The site on this Limosilactobacillus fermentum transposase posed a problem of mixed chemistry. Its helices and loops set tyrosines and small aliphatic side chains among hydroxyls and carboxylates, and covering such a surface means taking water away from polar and nonpolar groups alike.

The target sequence, possibly one domain of the protein, was: RFHIVSMLTQAFNQVRVAVMKQFDPNTREYRALKNSWRLYLLKSTSLNYTKEYYDRHLRQKVTMAERVGIGLDLDPQLAAGYELLQGAMTAL

The starting antibody Fv was: VH: QVQLQESGPGLVKPSETLSLTCAVSGYSDIFGMIHGWIRQPPGKGLEWIGSILDQENTSYNPSLKSRVTISVDTSKNQFSLKLSSVTAADTAVYYCAGQDPVLRKRENWGQGTLVTVSS VL: QSVLTQPPSVSAAPGQKVTISCSGSSSNSDSSKLSWYQQLPGTAPKRLIYDVNRRTSGIPDRFSGSKSGTSATLGITGLQTGDEADYYCGTWDRRGRLVFGGGTKLEIK

Co-folded model of the target and the binder:
């Protein structure tokens, strides 16, 4: 329906899953990319930057923005894909 | 290539309000960035003044909190600093900066502007 | 309390290596997000390193960062006279607060 955003979302998810599969399923890196994956698809302006919560999959206190950033740090192409998706969502 | 540029009066009288604006260019959208003000008195180190995420999410240095207001004007891609009741101790180079808390490699600083508090 | 402690100065000769330490004493500081800034005389701070060990675009690889525990280290090899500057460590916390170390003056003798 939103052709460009939908295509970038699918491409981002393909990269996310591919990167996730490089990690052992019993690692925090794997869980960062597997669990709560819909957070990566939100506009960054909707991510709370100050309210902390305990993320039981990462076993640490994070904000929503930090939670997304932790996963993106695992792969440069994933971070680049996120930036591209954010740009497309902002332009629409 | 995001660019930040401070502007405002270089001379402020004691007891008045120091007012600075930071213009953001290179991107037309400043959403999703943490924007901060930092100052450096002559010959001294860097001091964080405060930061803003949005109108309801600001943080201020406790030592300055009673005198500081930071605001954002998204229609102009600008954010601003007001520091009230200034004294000679507020003489410093003032910098604006922005950082993306999600994509942490994205951080930019302005070139700085000297503000002198003098009669 | 968020405190980042740096030595006030370090010195070395051209061509040598120097390290600058930055240690934190606050539970509210996250050293994994620590940046290093270079400030040449009369100029704005320039970020060299972010996230402890990642170089900012355009920064040569003779600048490096590392950490051990709550302490971070900036390393500079192949020292040049143009490296004479003040160096700051700093960190943006999750609430947008920015904590700086006191700065380290690098003298090139």
């Amino acid at each position: 329906r939103f052709h460009i955003v939908s295509m970038l979302t699918q491409a981002f998810n393909q990269v996310r899953v591919a990167v996730m599969k490089q990690f052992d399923p019993n690692t925090r890196e794997y869980r960062a990319l597997k669990n709560s994956w819909r957070l990566y698809l939100l506009k960054s302006t909707s991510l709370n930057y100050t309210k902390e919560y305990y993320d039981r999959h990462l076993r640490q206190k994070v904000t929503m923005a930090e939670r997304v950033g932790i996963g993106l740090d695992l792969d440069p192409q994933l971070a680049a894909g996120y930036e591209l998706l954010q740009g497309a969502m902002t332009a629409l | 290539q995001v660019q930040l540029q401070e502007s405002g009066p270089g001379l402020v009288k004691p007891s008045e309000t120091l007012s600075l604006t930071c213009a953001v260019s290179g991107y037309s959208d400043i959403f999703g960035m943490i924007h901060g003000w930092i100052r450096q008195p002559p010959g001294k180190g860097l001091e964080w003044i405060g930061s803003i995420l949005d109108q309801e999410n600001t943080s201020y240095n406790p030592s300055l909190k009673s005198r500081v207001t930071i605001s954002v004007d998204t229609s102009k891609n600008q954010f601003s600093l007001k520091l009230s009741s200034v004294t000679a101790a507020d003489t410093a180079v003032y910098y604006c900066a922005g950082q993306d808390p999600v994509l942490r490699k994205r951080e930019n600083w302005g070139q700085g502007t000297l503000v002198t508090v003098s009669s | 309390q968020s405190v980042l402690t740096q030595p006030p100065s370090v010195s070395a000769a051209p061509g040598q290596k120097v390290t600058i330490s930055c240690s934190g004493s606050s539970s509210n500081s996250d050293s994994s997000k620590l940046s290093w800034y270079q400030q040449l005389p009369g100029t704005a701070p320039k970020r060299l390193i972010y996230d402890v060990n990642r170089r900012t675009s355009g920064i040569p690889d003779r600048f490096s960062g590392s950490k051990s525990g709550t302490s971070a280290t900036l390393g500079i090899t192949g020292l040049q006279t143009g490296d004479e500057a003040d160096y700051y460590c700093g960190t943006w916390d999750r609430r947008g607060r920015l904590v700086f170390g006191g700065g380290t003056k690098l003298e090139i003798k």

Every structure here was computed, and every effect on binding was judged from a model's assessment of the predicted interface, with nothing measured. Numbering runs sequentially along each chain rather than following an antibody scheme. Binder residues are marked heavy-chain or light-chain, and unmarked residues belong to the target. Each variant was made from the best design so far, the incumbent, and compared with it.

## Variant 1: heavy-chain D29T, N57T, V102N and L103V

In CDR-H3, heavy-chain Val102 lay against Ala65, Val68 and Tyr82, and heavy-chain Leu103 against Ala79 and Tyr82. Heavy-chain Asn57 hydrogen-bonded to Thr50, while heavy-chain Asp29 grazed Thr90.

Replacing all four was predicted to destabilize the complex severely, and the starting design stayed. No reliable pose emerged. An amide in the valine's nonpolar niche was a plausible cause, though the substitutions could not be separated.

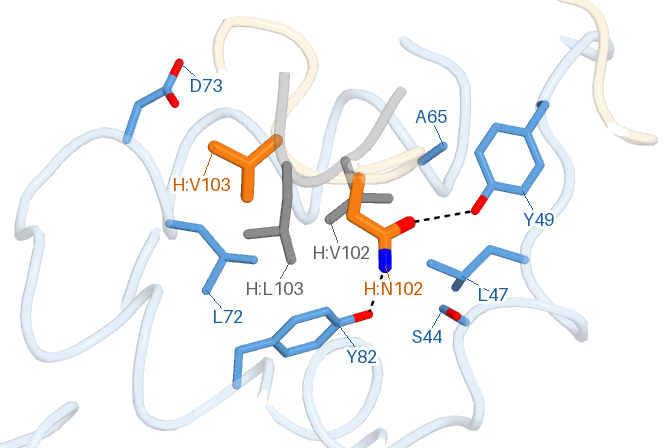
Heavy-chain V102N and L103V, with old side chains gray, new ones orange, and target Ser44, Leu47, Tyr49, Ala65, Leu72, Asp73 and Tyr82 blue. Dashes in these pictures mark polar contacts in a single prediction; some don't hold up in repeat predictions, and the text doesn't count them.

## Variant 2: heavy-chain L103D and R106K

Heavy-chain Leu103 rested on Ala79 and Tyr82, and heavy-chain Arg106 just reached Glu83. With both replaced, the modelled interaction became much weaker, and the pair was dropped. The binder could not be placed with confidence. Lysine preserved the charge, so suspicion fell mainly on the aspartate, which brought a carboxylate to a hydrophobic contact.

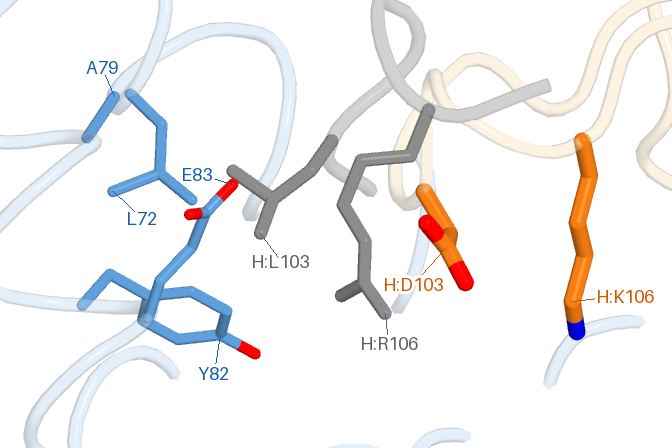
Heavy-chain L103D and R106K with target Leu72, Ala79, Tyr82 and Glu83.

## Variant 3: heavy-chain G32P

Heavy-chain Gly32, in CDR-H1, made only glancing contact with Tyr49. Proline was predicted to stabilize the complex, and this variant became the incumbent.

The ring sat against Thr45 and Tyr49, probably supplying nonpolar surface while restricting a flexible backbone. Elsewhere, heavy-chain Ile30 reached Thr90, heavy-chain Arg104 met Gly69, and light-chain Tyr50 hydrogen-bonded to Asp73. Light-chain Arg94 lost its salt bridge to Glu66.

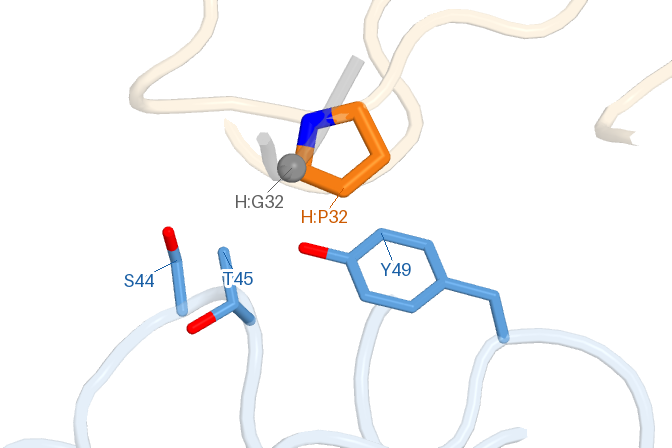
Heavy-chain G32P beside target Ser44, Thr45 and Tyr49.

## Variant 4: heavy-chain L53R

Heavy-chain Leu53, in CDR-H2, leaned on Tyr49. Arginine left the predicted stability essentially unchanged, so the leucine stayed. The new side chain lay against the same tyrosine, suggesting that its long stem could stand in for leucine.

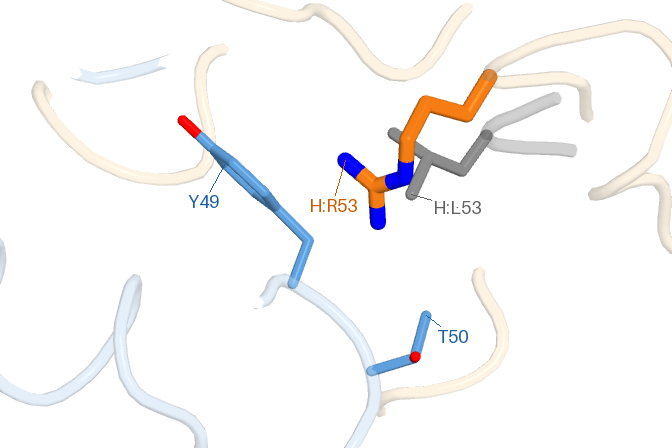
Heavy-chain L53R near target Tyr49 and Thr50.

## Variant 5: heavy-chain P32D and K105R

Heavy-chain Pro32 covered Thr45 and Tyr49, while heavy-chain Lys105 brushed Asp73. The double substitution greatly weakened the modelled interaction and was discarded.

The aspartate hydrogen-bonded to Ser44 and the arginine formed a salt bridge with Glu83, but heavy-chain Ile30 lost its hold on Ser44, Gln86 and Thr90. The new polar pairs apparently could not repay the disturbed seating of CDR-H1.

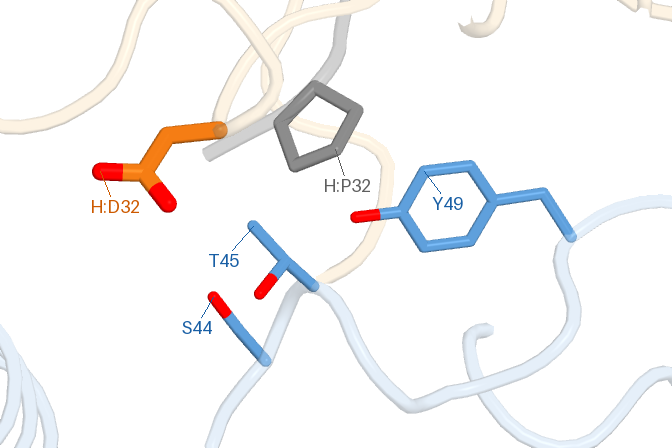
Heavy-chain P32D with target Ser44, Thr45 and Tyr49.

## Variant 6: heavy-chain I30H and R104Y

Heavy-chain Ile30 made a backbone hydrogen bond to Ser44 and touched Gln86 and Thr90, while heavy-chain Arg104 lay over Gly69. A large destabilization was predicted, and the incumbent stood. Histidine kept only the Thr90 contact, and tyrosine found no lasting partner. Either ring may have fitted poorly where a nonaromatic side chain had been.

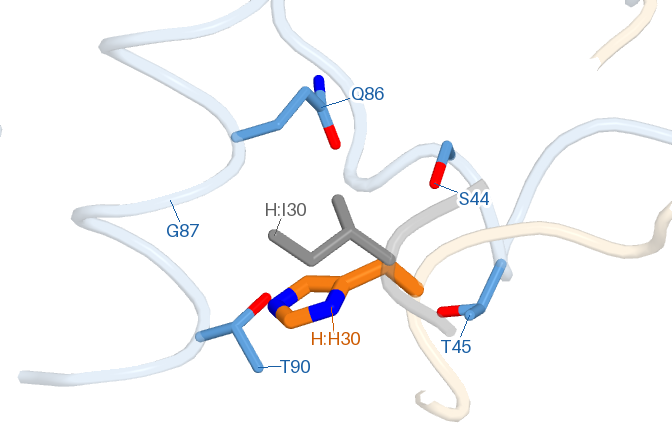
Heavy-chain I30H among target Ser44, Thr45, Gln86, Gly87 and Thr90.

## Variant 7: heavy-chain F31D, L53K and R104G, light-chain R94L

Heavy-chain Phe31 nestled among Ser44, Tyr82, Glu83 and Gln86. Heavy-chain Leu53 and Arg104 met Tyr49 and Gly69 respectively, and light-chain Arg94 by now had no consistent contact.

The modelled interaction was far weaker, and nothing was kept. The binder adopted a different pose, with the aspartate and glycine disengaged and the lysine and leucine only skimming the target. Exchanging an aromatic ring for a carboxylate beside Glu83 probably contributed.

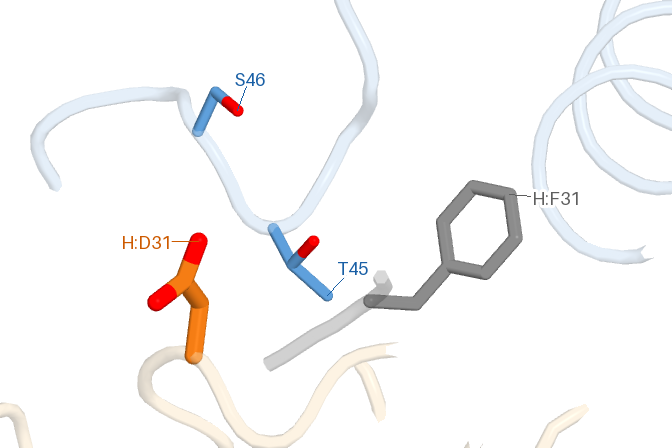
Heavy-chain F31D near target Thr45 and Ser46, with the old binder laid onto the new pose.

## Variant 8: heavy-chain L103S and R104A

In the incumbent, heavy-chain Leu103 lay along Glu83 and heavy-chain Arg104 along Gly69. Shortening both was predicted to destabilize the complex greatly, so both were retained. No trustworthy pose remained, which suggested that CDR-H3 needed the reach of at least one of these side chains.

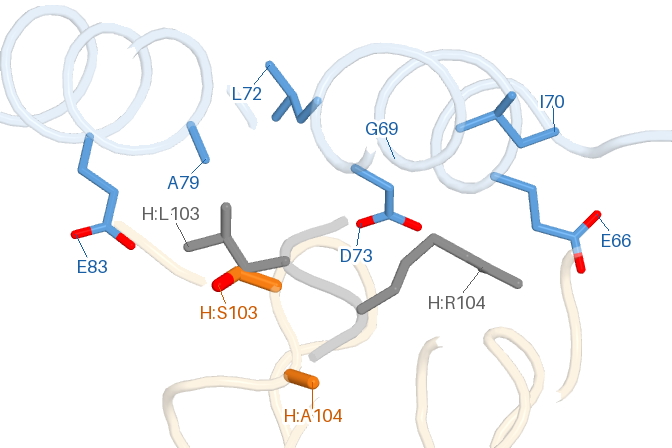
Heavy-chain L103S and R104A with target Glu66, Gly69, Ile70, Leu72, Asp73, Ala79 and Glu83.

## Variant 9: light-chain R94S

Light-chain Arg94, in CDR-L3, had originally paired with Glu52 and Glu66 but no longer held either steadily. With serine the modelled interaction grew stronger, and the substitution was carried forward.

Serine had no persistent contact either, although light-chain Arg54 gained a hydrogen bond to the Asp73 backbone. Local contacts did not explain the gain. Removing a long, unengaged side chain may have let the light chain settle.

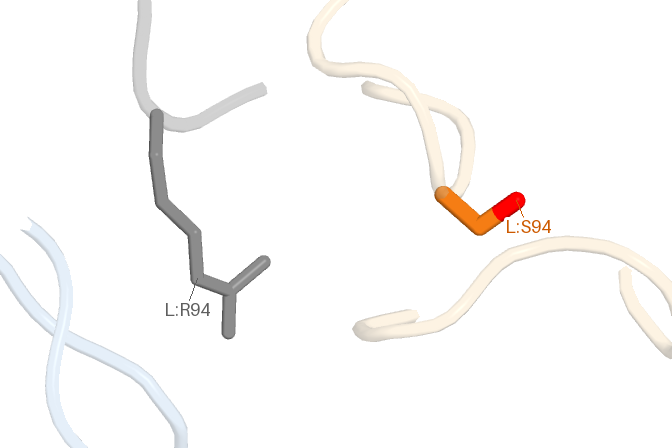
Light-chain R94S, with the old binder laid onto the new pose and no target residue close enough to draw.

## Variant 10: heavy-chain I30S and Q99R

Heavy-chain Ile30 presented a hydrocarbon side chain to Gln86 and Thr90 while its backbone bonded to Ser44. Heavy-chain Gln99 had no regular partner. Together the substitutions were predicted to stabilize the complex, and both entered the incumbent.

Serine kept the Ser44 bond and the Gln86 contact, and added hydrogen bonds to Thr90 and the Gln86 backbone. A hydroxyl seemed well suited to this polar patch. Heavy-chain Arg99 did not engage the target, but its charge might have helped near an acidic surface. Heavy-chain Arg104 also regained a salt bridge to Asp73.

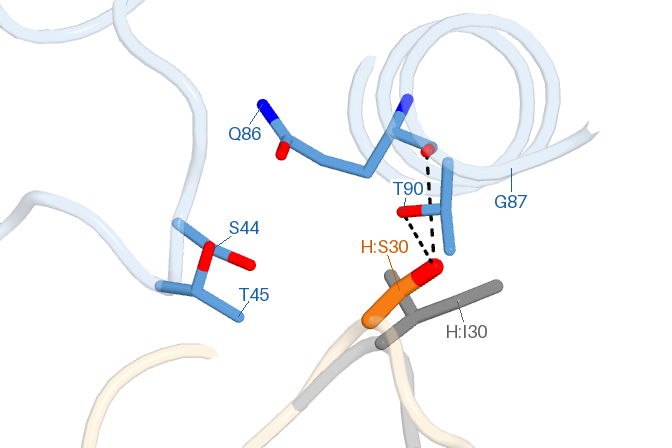
Heavy-chain I30S among target Ser44, Thr45, Gln86, Gly87 and Thr90.

## Variant 11: light-chain W92R

Light-chain Trp92, in CDR-L3, had no sustained contact with the target. The modelled interaction was about as strong with arginine, and the tryptophan remained. Arginine also went unpartnered, so the position probably contributed little directly.

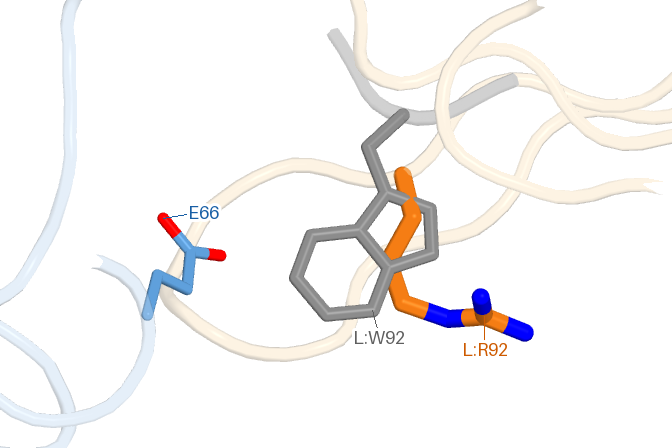
Light-chain W92R with target Glu66.

## Variant 12: heavy-chain F31Y and P32A, light-chain Y50M and S94F

Heavy-chain Phe31 contacted Ser44, Tyr82, Glu83 and Gln86, and heavy-chain Pro32 contacted Thr45 and Tyr49. Light-chain Tyr50, a framework residue, hydrogen-bonded to Asp73, while light-chain Ser94 grazed Glu52. This set was predicted to destabilize the complex and was not adopted.

The new tyrosine bonded to the Glu83 backbone but left Ser44, alanine gave up Thr45, and methionine scarcely reached Asp73. The new phenylalanine met Glu52 and Thr63. The losses seemingly outweighed the additions, though no single substitution could be blamed.

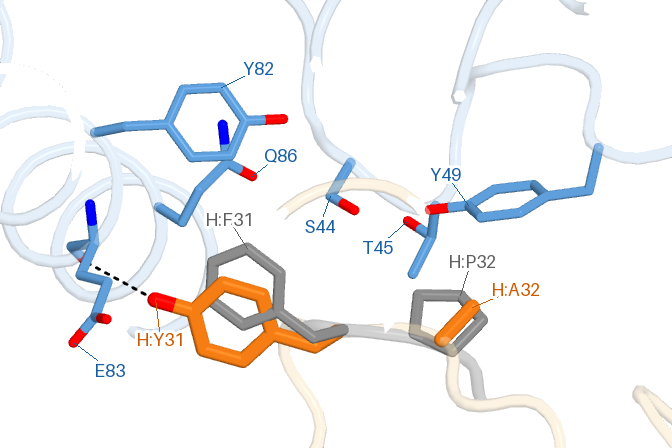
Heavy-chain F31Y and P32A with target Ser44, Thr45, Tyr49, Tyr82, Glu83 and Gln86.

## Variant 13: heavy-chain E56G and N57S, light-chain S32H and T56P

Heavy-chain Asn57 rested on Thr50 and light-chain Ser32 brushed Gln60. Neither heavy-chain Glu56 nor light-chain Thr56 had a stable contact. The modelled interaction strengthened, and all four substitutions were kept.

Only the histidine, in CDR-L1, engaged the target, lying against Gln60. Heavy-chain Leu53 left Tyr49, and heavy-chain Arg104 lost its Asp73 salt bridge. The histidine's extra surface, the removal of a negative charge, or altered loop geometry could each have helped.

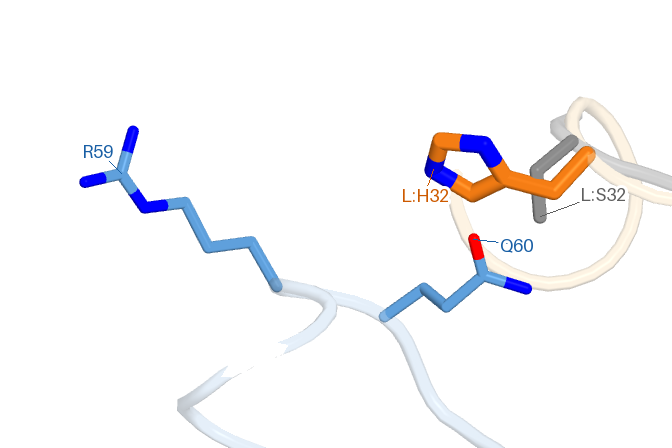
Light-chain S32H beside target Arg59 and Gln60.

## Variant 14: heavy-chain F31T

The ring of heavy-chain Phe31 spanned from Ser44 to Tyr82, Glu83 and Gln86. Threonine weakened the modelled interaction and was rejected. It reached only Gln86, and heavy-chain Ser30 lost its hydrogen bond to Thr90. This isolated change suggested that a broad ring was needed to bridge the two target segments.

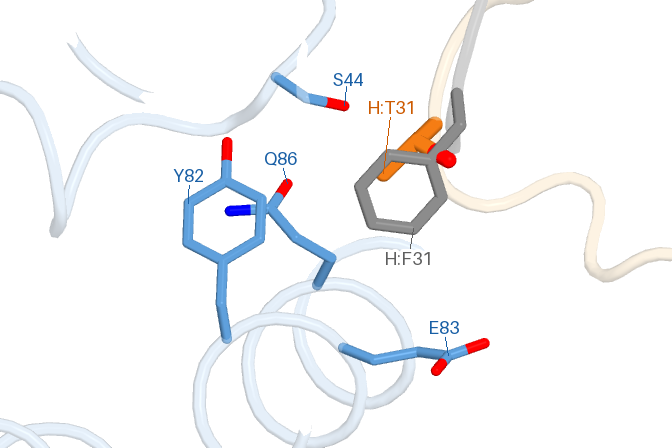
Heavy-chain F31T with target Ser44, Tyr82, Glu83 and Gln86.

## Variant 15: heavy-chain Q55W

Heavy-chain Gln55, in CDR-H2, sat against Tyr49. The prediction for tryptophan was a much less stable complex, so glutamine stayed.

The indole touched Tyr49, Thr50, Thr63 and Glu66, but the pose shifted. Heavy-chain Ser30 lost its bonds to Ser44 and Thr90, and heavy-chain Phe31 left Ser44. The added bulk probably levered CDR-H1 out of position.

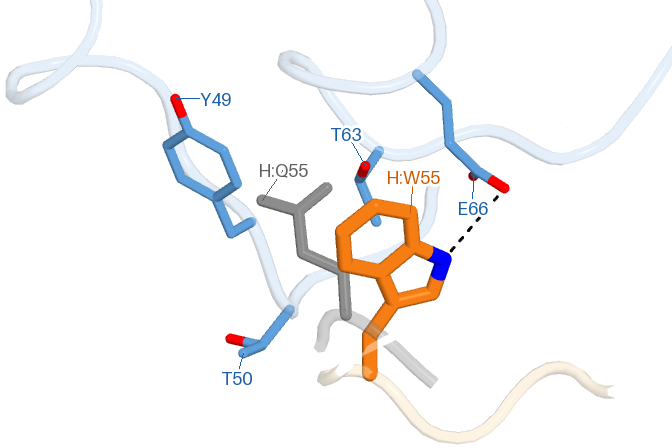
Heavy-chain Q55W with target Tyr49, Thr50, Thr63 and Glu66, the old binder laid onto the new pose.

## Variant 16: light-chain S94K

Light-chain Ser94 now lightly touched Tyr49, Thr50, Glu52, Thr63 and Glu66. Lysine was predicted to destabilize the complex, leaving the incumbent in place.

Despite the nearby glutamates, it formed no lasting contact, and heavy-chain Ser30 and Val102 lost Ser44 and Tyr49 respectively. As with arginine earlier, a long cation seemed harder to accommodate here than serine.

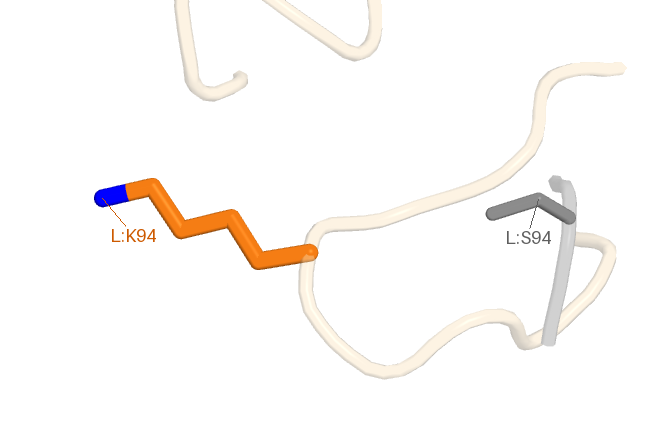
Light-chain S94K, with the old binder laid onto the new pose and no target residue within drawing range.

## Variant 17: heavy-chain D29I

Heavy-chain Asp29, in CDR-H1, made only marginal contact with Thr45. The modelled interaction weakened sharply with isoleucine, and the aspartate was retained.

Isoleucine found no steady partner. Heavy-chain Ser30 lost its bonds to Ser44 and Thr90, while heavy-chain Met33 and Ile34 picked up Tyr49. The aspartate's own contact could not explain so large an effect, and it may instead have supported the loop's conformation.

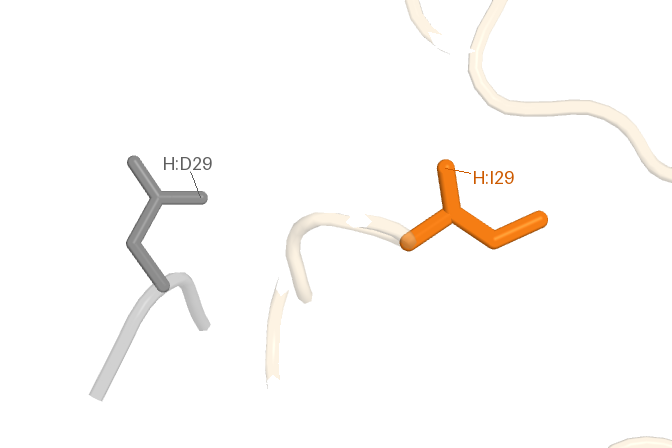
Heavy-chain D29I, with the old binder laid onto the new pose and no target residue near enough to show.

## Variant 18: heavy-chain R99F and V102S

Heavy-chain Arg99 just reached Glu66, and heavy-chain Val102 was tucked among Tyr49, Ala65 and Tyr82. Severe destabilization was predicted, and neither substitution was kept. There was no dependable pose to inspect. As in variant 1, a polar group in the valine's niche was a likely cost, though losing the arginine's charge could also have mattered.

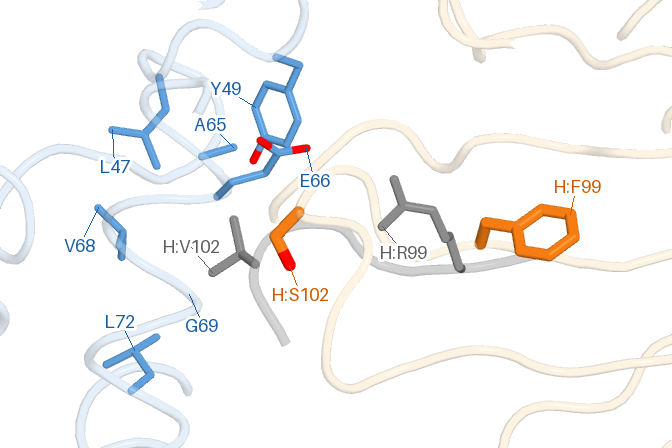
Heavy-chain V102S and R99F laid onto the earlier design's pose, with target Leu47, Tyr49, Ala65, Glu66, Val68, Gly69 and Leu72.

## The resulting design

Variant 13 was the best overall, with a confidently modelled interface and a predicted interaction far stronger than at the start. It carried heavy-chain I30S, G32P, E56G, N57S and Q99R, and light-chain S32H, T56P and R94S.

Its sequence was: VH: QVQLQESGPGLVKPSETLSLTCAVSGYSDSFPMIHGWIRQPPGKGLEWIGSILDQGSTSYNPSLKSRVTISVDTSKNQFSLKLSSVTAADTAVYYCAGRDPVLRKRENWGQGTLVTVSS VL: QSVLTQPPSVSAAPGQKVTISCSGSSSNSDSHKLSWYQQLPGTAPKRLIYDVNRRPSGIPDRFSGSKSGTSATLGITGLQTGDEADYYCGTWDSRGRLVFGGGTKLEIK

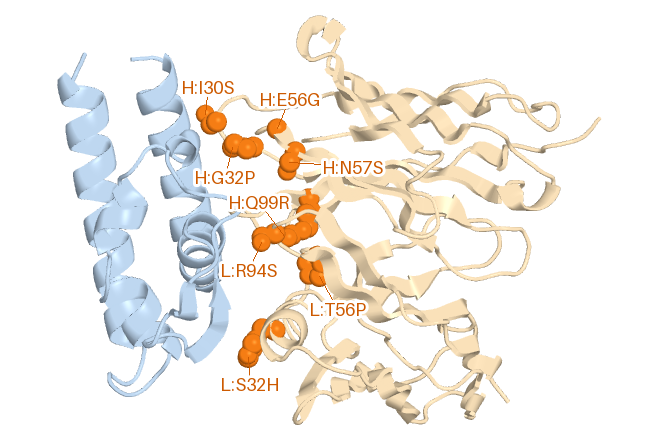
The whole final complex, with the target pale blue, the binder pale orange, and side chains that differ from the start as orange spheres.

The predictions favored a precisely seated CDR-H1. That meant a small hydrogen-bonding residue at heavy-chain 30 facing Ser44 and Thr90, phenylalanine at heavy-chain 31 against Tyr82, Glu83 and Gln86, and proline at heavy-chain 32 on Thr45 and Tyr49. Aspartate was preferred at heavy-chain 29, despite its slight contact.

In CDR-H3 they favored hydrophobic side chains at heavy-chain 102 and 103, and arginine at heavy-chain 104 over Gly69 and Ile70, although these were only changed in combinations. Around that core, heavy-chain Pro101 and Gln55 flanked Tyr49, and light-chain His32 met Gln60. The target's acids had polar partners: heavy-chain Arg106 for Glu83, light-chain Lys33 for Glu52 and Glu66, and light-chain Tyr50 for Asp73.

The predictions argued against polar or acidic replacements in the hydrophobic core, a bulky ring at heavy-chain 55, and a long cation in place of serine at light-chain 94. Above all, they disfavored new contacts gained at the price of pulling CDR-H1 away from Ser44 and Thr90.